Student: The target is a Streptococcus NTF2 fold immunity protein domain-containing protein.

Target sequence: MKINHFLNFSLDISETKERYLTEKNEEIIEELCQVLVEHSKIESDIFLKHQEINTYKKENNLPTHQTIPGEMELFDEFKEKLTPLAQKHLTDNCYKRGFSASFGSPGTYDFVLEPCRVKFIMKSKAKMFLEFSYGNDFWYHKQFIVKLTESDWKIDKISYRYGSNDDSLHVSRF

Starting minibinder: LGPNEIAFRRKDVDKVYLALELVEEETGRPLWPSHGVQIDFEGDLMIVELPDPDDRERFKKYADELIRQ

The predicted pose of the binder on its target:
């Protein structure tokens, strides 16, 4: 399986039917990872702008919690830059749940650029499940349901959980 | 509004940020602008998502007190 953009990727295919272990499906997984990489790039750019604002606050003895002109516009800029990515790669169901306005370091999807474990489950021709496990002892889990819509594969649902315990699974925004 | 989400008015953004800082100070863990918190804006609403229930309870207590004015 060729995943050229992601070093040290551990892929668990034990729950995927053999007929779905194809080069085409590998390319679809790689395309998903590229969507997450692009989100991570956009988020990093916004985070750096926010850090400049916080530096200005410190230099002028302003509290970090007190917003100043230009600060709230960063959230609008982040959403504006994410919008074309989301329109192209999310189903309508996923899109209507909204976009995360969080921008930080490490970023929301930076795990795709680091060593992580990926569980790939595909049991039908039109639906994939991917779970990324990352962080210390792989404590953090981000799950993606990816569906074939007409001729395009799109993210339909994003969920997260912490630890081995399934009772904390929560739907999240892109 | 999801189960881990709390909605505020945009006018209260400074108080919401301060509440997050107070939780960070109490717990010693960073939350904003990163992995412990997600924030979205929908018109006049500020939506804050905290997946950790203890952080969410602490945050809500601080935010409610700061906004009560």
């Amino acid at each position: 399986m060729k995943i050229n953009h992601f070093l040290n990727f551990s892929l668990d295919i034990s729950e995927t039917k053999e007929r779905y272990l194809t080069e085409k499906n590998e390319e679809i997984i790689e395309e998903l990872c590229q969507v997450l990489v692009e989100h991570s790039k956009i988020e990093s750019d916004i985070f750096l702008k926010h850090q400049e604002i916080n530096t200005y606050k410190k230099e002028n003895n302003l509290p970090t919690h007190q917003t100043i002109p230009g600060e709230m516009e960063l959230f609008d800029e982040f959403k504006e830059k994410l919008t074309p990515l989301a329109q192209k790669h999310l189903t309508d169901n996923c899109y209507k749940r909204g976009f995360s306005a969080s921008f930080g370091s490490p970023g929301t999807y930076d795990f795709v650029l680091e060593p992580c474990r990926v569980k790939f489950i595909m049991k039908s021709k039109a639906k994939m499940f991917l779970e990324f496990s990352y962080g210390n002892d792989f404590w953090y889990h981000k799950q993606f349901i990816v569906k074939l819509t007409e001729s395009d594969w799109k993210i339909d649902k994003i969920s997260y959980r912490y630890g081995s315990n399934d009772d904390s699974l929560h739907v999240s925004r892109f | 509004l999801g189960p881990n989400e709390i909605a505020f008015r945009r006018k209260d953004v400074d108080k919401v940020y301060l509440a997050l800082e107070l939780v960070e100070e109490e717990t010693g863990r960073p939350l904003w602008p990163s992995h412990g918190v997600q924030i979205d804006f929908e018109g006049d609403l500020m939506i804050v998502e905290l997946p950790d229930p203890d952080d969410r309870e602490r945050f809500k207590k601080y935010a409610d007190e700061l906004i009560r004015q």

All structures here, and all gains or losses in binding, are computed rather than measured.

The first trial is E21->L/D40->E. Binder E21 hydrogen-bonds to target T64 and the H65 backbone, while binder D40 rests against target R173. Does the pair reduce predicted affinity?

Tutor: Yes, it reduces predicted affinity, so the starting design remains the parent sequence. The variant cannot be placed reliably on the target. Leucine cannot make the hydrogen bonds of E21, a plausible cost, but either mutation could be responsible.

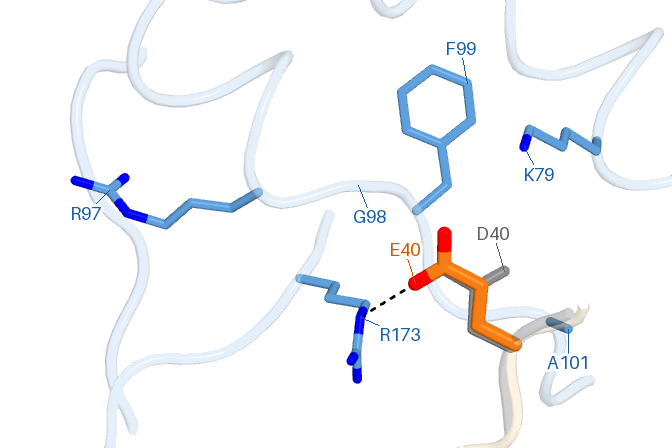
Binder D40->E near target K79, F99 and R173, with the old side chain gray, the new one orange and target residues blue. Throughout, dashed lines are the polar contacts of just the one model drawn; the text follows the consensus of the predictions, so the two can differ.

Student: How would D40->Y alone, replacing that same strand aspartate beside target R173, change engagement?

Tutor: It strengthens predicted engagement and joins the parent sequence. Y40 keeps the contact with target R173 and adds F99 and S100. Binder I39 gains target F75 but loses a backbone hydrogen bond to target A101. The broad ring probably covers surface that aspartate cannot.

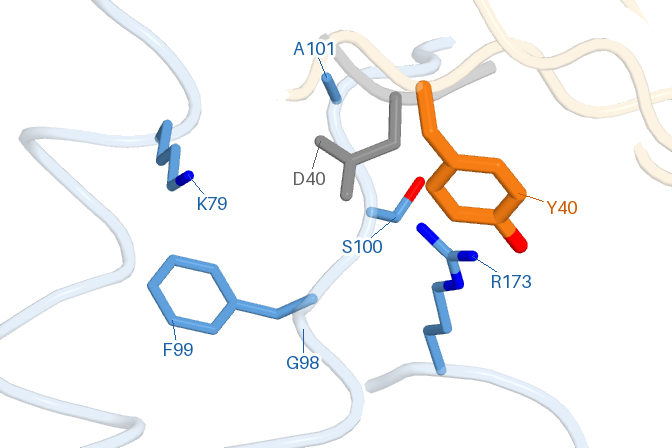
Binder D40->Y with target F99, S100 and R173.

Student: Binder D14 touches target Q66 and hydrogen-bonds to the side chain and backbone of T67. Binder F41 lies against target M72 and F75. Explain what D14->G/F41->W does to binding.

Tutor: It impairs modelled binding and is dropped. W41 touches the same partners, while G14 bonds to target T67 only through its own backbone. The binder shifts, making some new contacts but losing others, including its E5 salt bridge to target R173. Glycine may weaken the helix and its anchorage, or tryptophan may be too bulky.

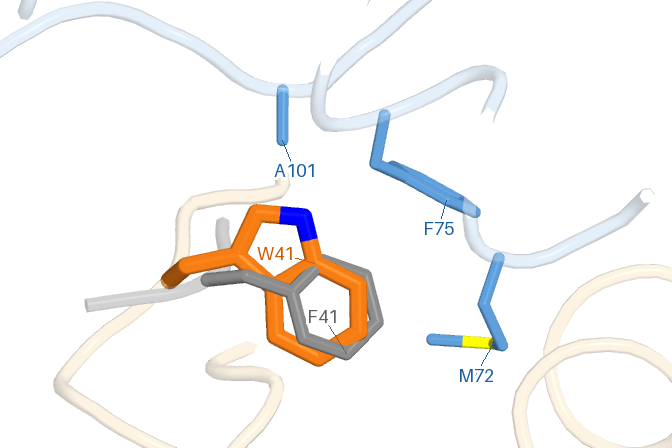
Binder F41->W with target M72, F75 and A101.

Student: In the binder's loops, P33 contacts target F47 and G104, and P51 contacts target Y160 and Y162. Is P33->Y/P51->L beneficial, detrimental or neutral?

Tutor: Detrimental in the prediction, so both prolines stay. No dependable bound arrangement emerges. Compact, rigid prolines may shape these loops to fit, though the trial does not separate their roles.

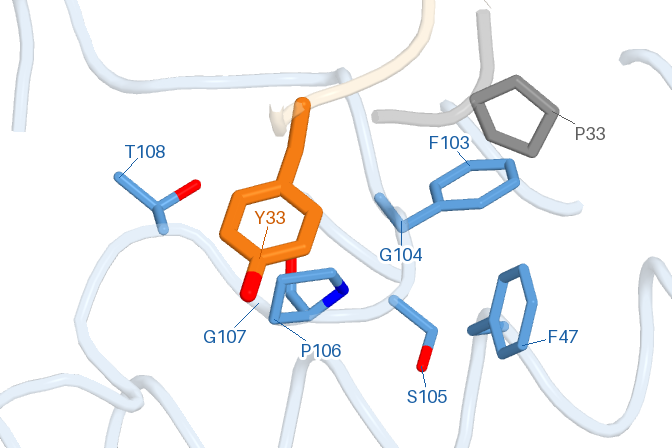
Binder P33->Y, overlaid on the earlier design's pose, near target F47, F103 and G104.

Student: Binder S34 has no lasting target contact, while binder Q38 hydrogen-bonds to target S100 and touches S102. Say what S34->T/Q38->R does to the interaction.

Tutor: It tightens the predicted interaction, and both mutations are carried forward. R38 lies along target S102 and T108 and hydrogen-bonds to the latter. T34 only grazes target S105, while binder P33 gains a backbone hydrogen bond with that serine. Arginine's reach may help, as may a change in loop shape from the branched threonine.

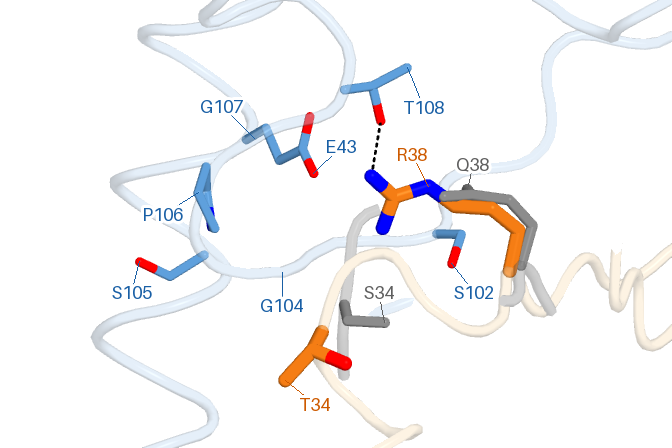
Binder S34->T/Q38->R with target S102, S105 and T108.

Student: Binder Y40 now rests on target S100 and R173, and binder P51 still meets target Y160 and Y162. Does Y40->D/P51->F reduce affinity?

Tutor: Yes, predicted affinity falls sharply, and the parent sequence stands. D40 forms a salt bridge with target K79 in place of the tyrosine's packing, and F51 keeps target Y160 but loses Y162. Undoing the earlier gain at position 40 probably contributes, although phenylalanine may also fit poorly.

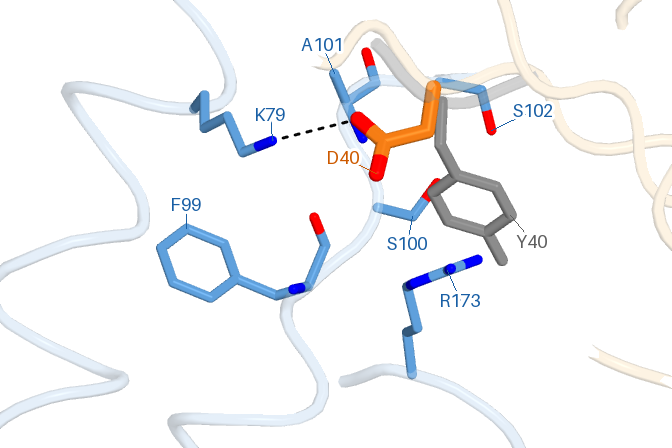
Binder Y40->D with target K79, S100 and R173.

Student: How would E21->T change engagement? This is the binder's helical glutamate that bonds to target T64 and H65.

Tutor: It weakens computed engagement, so E21 stays. T21 merely brushes target H65, and both hydrogen bonds are gone. Threonine is polar, but it seems too short to reach the groups that the carboxylate does.

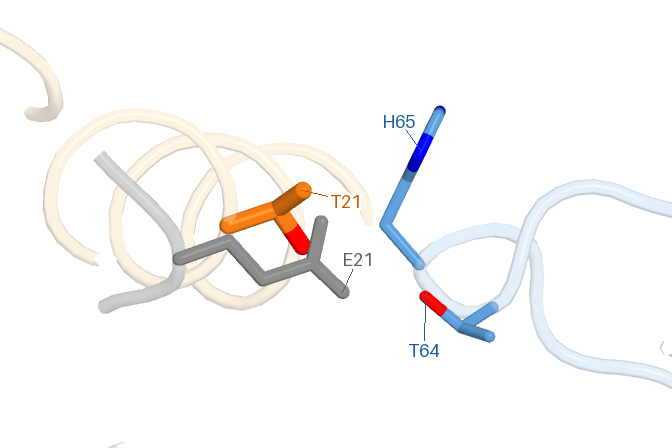
Binder E21->T with target T64 and H65.

Student: Binder D14 holds target Q66 and T67, and binder R38 meets target S102 and T108. Explain what D14->T/R38->E does to binding.

Tutor: It severely impairs predicted binding, and neither mutation is kept. The complex is too uncertain for new contacts to be read. Threonine may fail to reproduce aspartate's hydrogen bonds, and a negative charge at position 38 could be unwelcome near target E43 and E71.

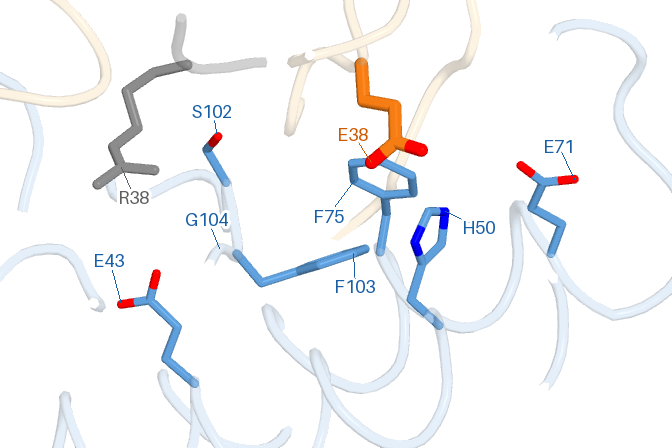
Binder R38->E, overlaid on the earlier design's pose, near target E43, E71 and S102.

Student: The binder's loop residue W32 sits against target F75 and F103, while E65, in its second helix, has no steady target partner. Which label fits W32->S/E65->D: beneficial, detrimental or neutral?

Tutor: Beneficial, by a large predicted margin, and this becomes the parent sequence. S32 hydrogen-bonds to the backbone of target P106, and D65 still has no steady partner. Binder P33 gives up target F47 and its bond to S105, settling against G104, G107 and T108. A small polar residue probably lets the loop seat better, outweighing the lost aromatic packing. The contacts point to position 32, but a contribution from D65 cannot be excluded.

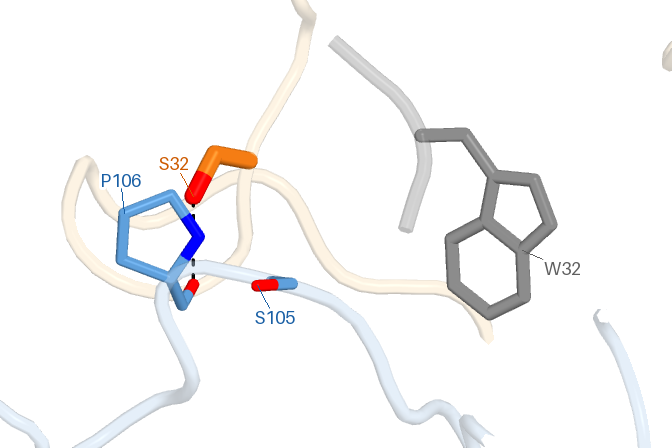
Binder W32->S near target S105 and P106, with the old binder overlaid on the new pose.

Student: E49, on the binder's third strand, both touches and hydrogen-bonds to target Y160. Say what E49->D does to the interaction.

Tutor: It greatly loosens the modelled interaction, so E49 is retained. D49 keeps both kinds of contact, and binder R38 gains target T108. However, hydrogen bonds from binder S32 to target P106 and from binder H35 to target Y162 disappear. The local contacts do not explain the drop; perhaps holding Y160 with a shorter side chain pulls the loop out of place.

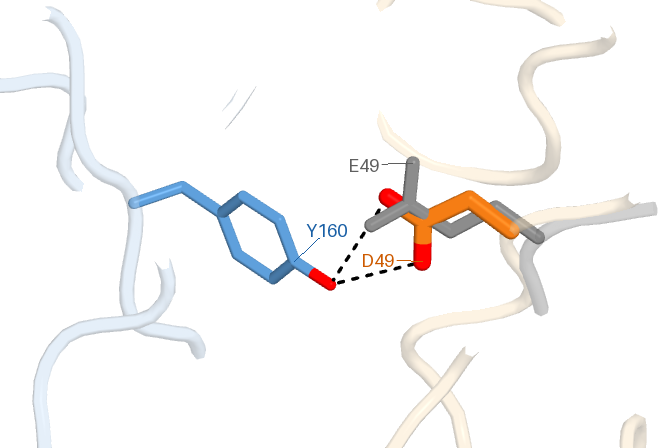
Binder E49->D with target Y160.

Student: Binder F41 nestles against target M72 and F75, and its neighbour E42 forms a salt bridge with target R173. Does F41->L/E42->K reduce affinity?

Tutor: Yes, it is expected to reduce affinity greatly, and the parent sequence is unchanged. There is no trustworthy pose to inspect. Leucine may fill the hydrophobic patch less well, and lysine would put a positive charge by the target's arginine, but their shares are unknown.

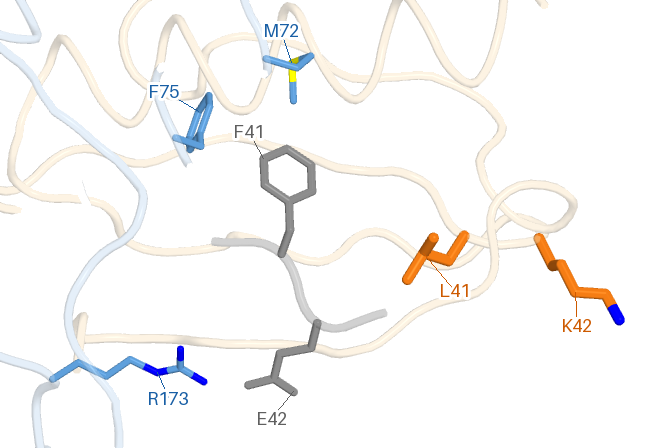
Binder F41->L/E42->K, overlaid on the earlier design's pose, with target M72, F75 and R173.

Student: How would P51->Y change engagement, given that this binder proline leans on target Y160 and Y162?

Tutor: It weakens predicted engagement substantially and is not kept. Y51 touches both tyrosines and adds hydrogen bonds to target K142 and S172, yet binder S32 loses its bond to target P106. The larger, less constrained residue may alter how the binder sits, at a cost the added contacts do not repay.

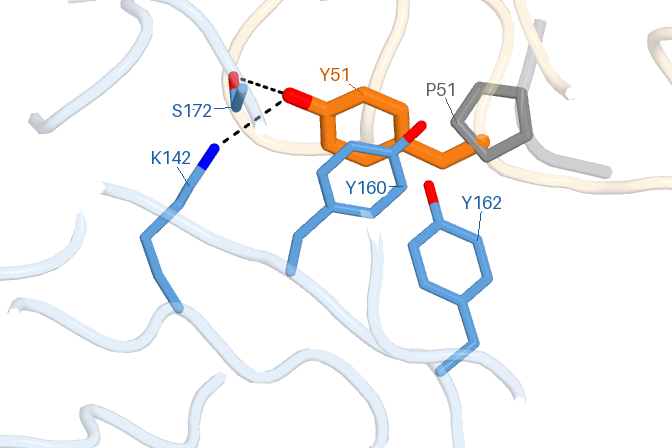
Binder P51->Y with target K142, Y160, Y162 and S172.

Student: In the current parent sequence, Y40 lies against target R173. Explain what Y40->S does to binding.

Tutor: It strongly impairs computed binding, so tyrosine stays. S40 only skims target F99, S100, A101 and R173. Binder P33 and R38 pick up contacts, but the bond from binder S32 to target P106 is lost again. Together with the aspartate results, this suggests that position 40 needs the ring's broad surface and that a hydroxyl alone is not enough.

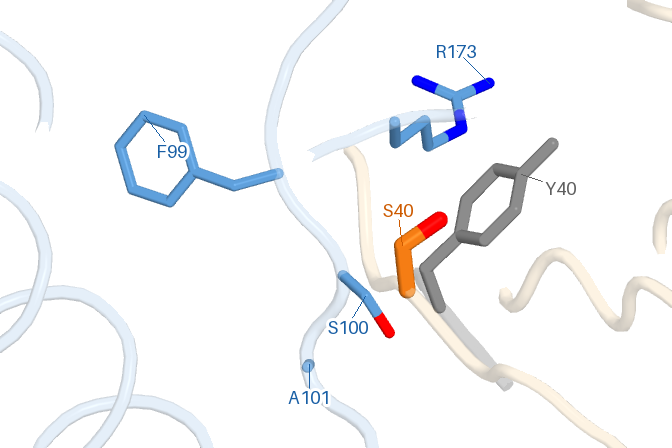
Binder Y40->S with target F99, S100, A101 and R173.

Student: Binder E21 bonds to target T64 and H65, and the backbone of binder I39 hydrogen-bonds to target S102. Is E21->R/I39->V beneficial, detrimental or neutral?

Tutor: Highly detrimental in the prediction, and the pair is discarded. R21 finds no stable contact, and the V39 backbone pairs with target S105 instead. The binder moves, losing its loop bonds from S32 to target P106 and from H35 to target Y162. Losing the glutamate anchor is a likely cause, consistent with the threonine result, though valine may contribute.

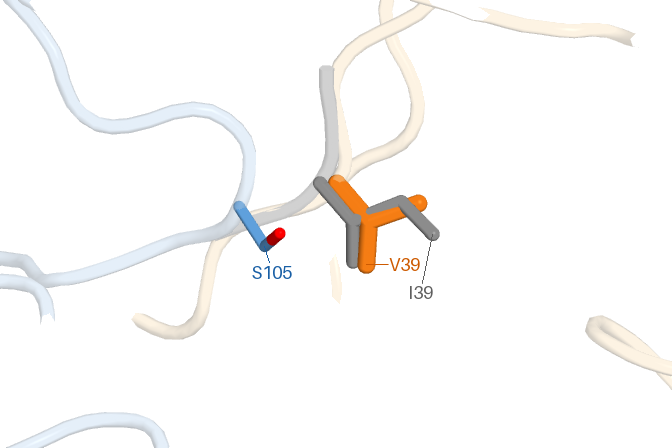
Binder I39->V near target S105, with the old binder overlaid on the new pose.

Student: Binder P3 lightly touches target H170, and binder S32 bonds to the backbone of target P106. Say what P3->I/S32->D does to the interaction.

Tutor: It loosens the predicted interaction, so the parent sequence holds. I3 remains in marginal contact with target H170. D32 touches target P106 without the hydrogen bond, while binder R38 and Y40 gain some packing. Serine can donate a hydrogen bond to proline's carbonyl and a charged aspartate cannot, which probably matters, although the two mutations are not tried separately.

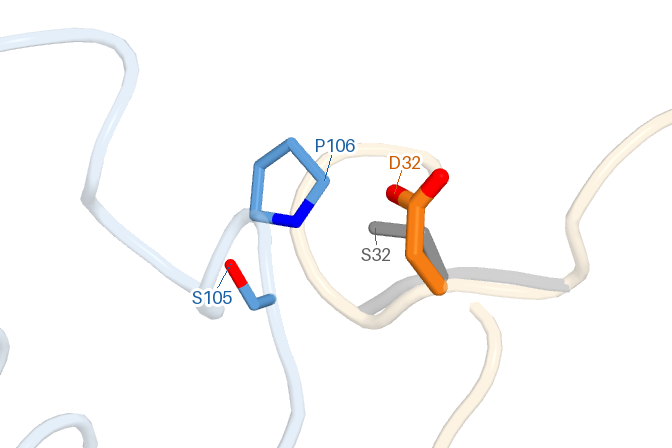
Binder S32->D with target S105 and P106.

Student: Which design comes out best overall?

Tutor: The one carrying W32->S/S34->T/Q38->R/D40->Y/E65->D. It is predicted to bind far better than the start, and its interface is modelled with confidence.

Final sequence: LGPNEIAFRRKDVDKVYLALELVEEETGRPLSPTHGVRIYFEGDLMIVELPDPDDRERFKKYADDLIRQ

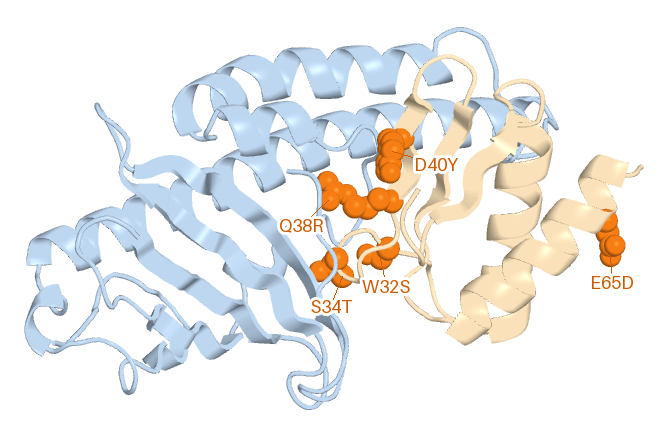
The whole final complex, with the target pale blue, the binder pale orange and side chains that differ from the start as orange spheres.

Student: What does this target want from a binder?

Tutor: On the binder's first helix, the predictions favor the carboxylates D14 and E21, which hydrogen-bond to the target loop from T64 to T67. Binder V13, Y17 and L18 pack against that same loop.

In the binder loop from 32 to 36, they favor a small hydrogen-bond donor at 32 followed by proline. These lie along target G104 to T108, while the backbone of binder T34, H35 and G36 supplies bonds to target P106, G107, Y134 and Y162.

On the binder's second strand, they favor aromatic rings at 40 and 41, with tyrosine against target R173 and phenylalanine against target M72 and F75. Around them, binder I39 pairs its backbone with target S102, binder E42 forms a salt bridge with target R173, and the long binder R38 ends up bonding to target S172 and the backbone of R173 and F174. Further along, they favor a full-length glutamate at 49 for target Y160, and proline at 51 against target Y160 and Y162.

The predictions argue against shortening binder E21 or E49, shrinking Y40 or enlarging P51. Charge reversals at 21, 38 and 42, replacements at 14, 33 and 41, and aspartate at 32 also fare poorly, though only as members of pairs. Above all, they favor keeping the loop around binder S32 seated, since every variant that loses its bond to target P106 does worse, even when it gains contacts elsewhere.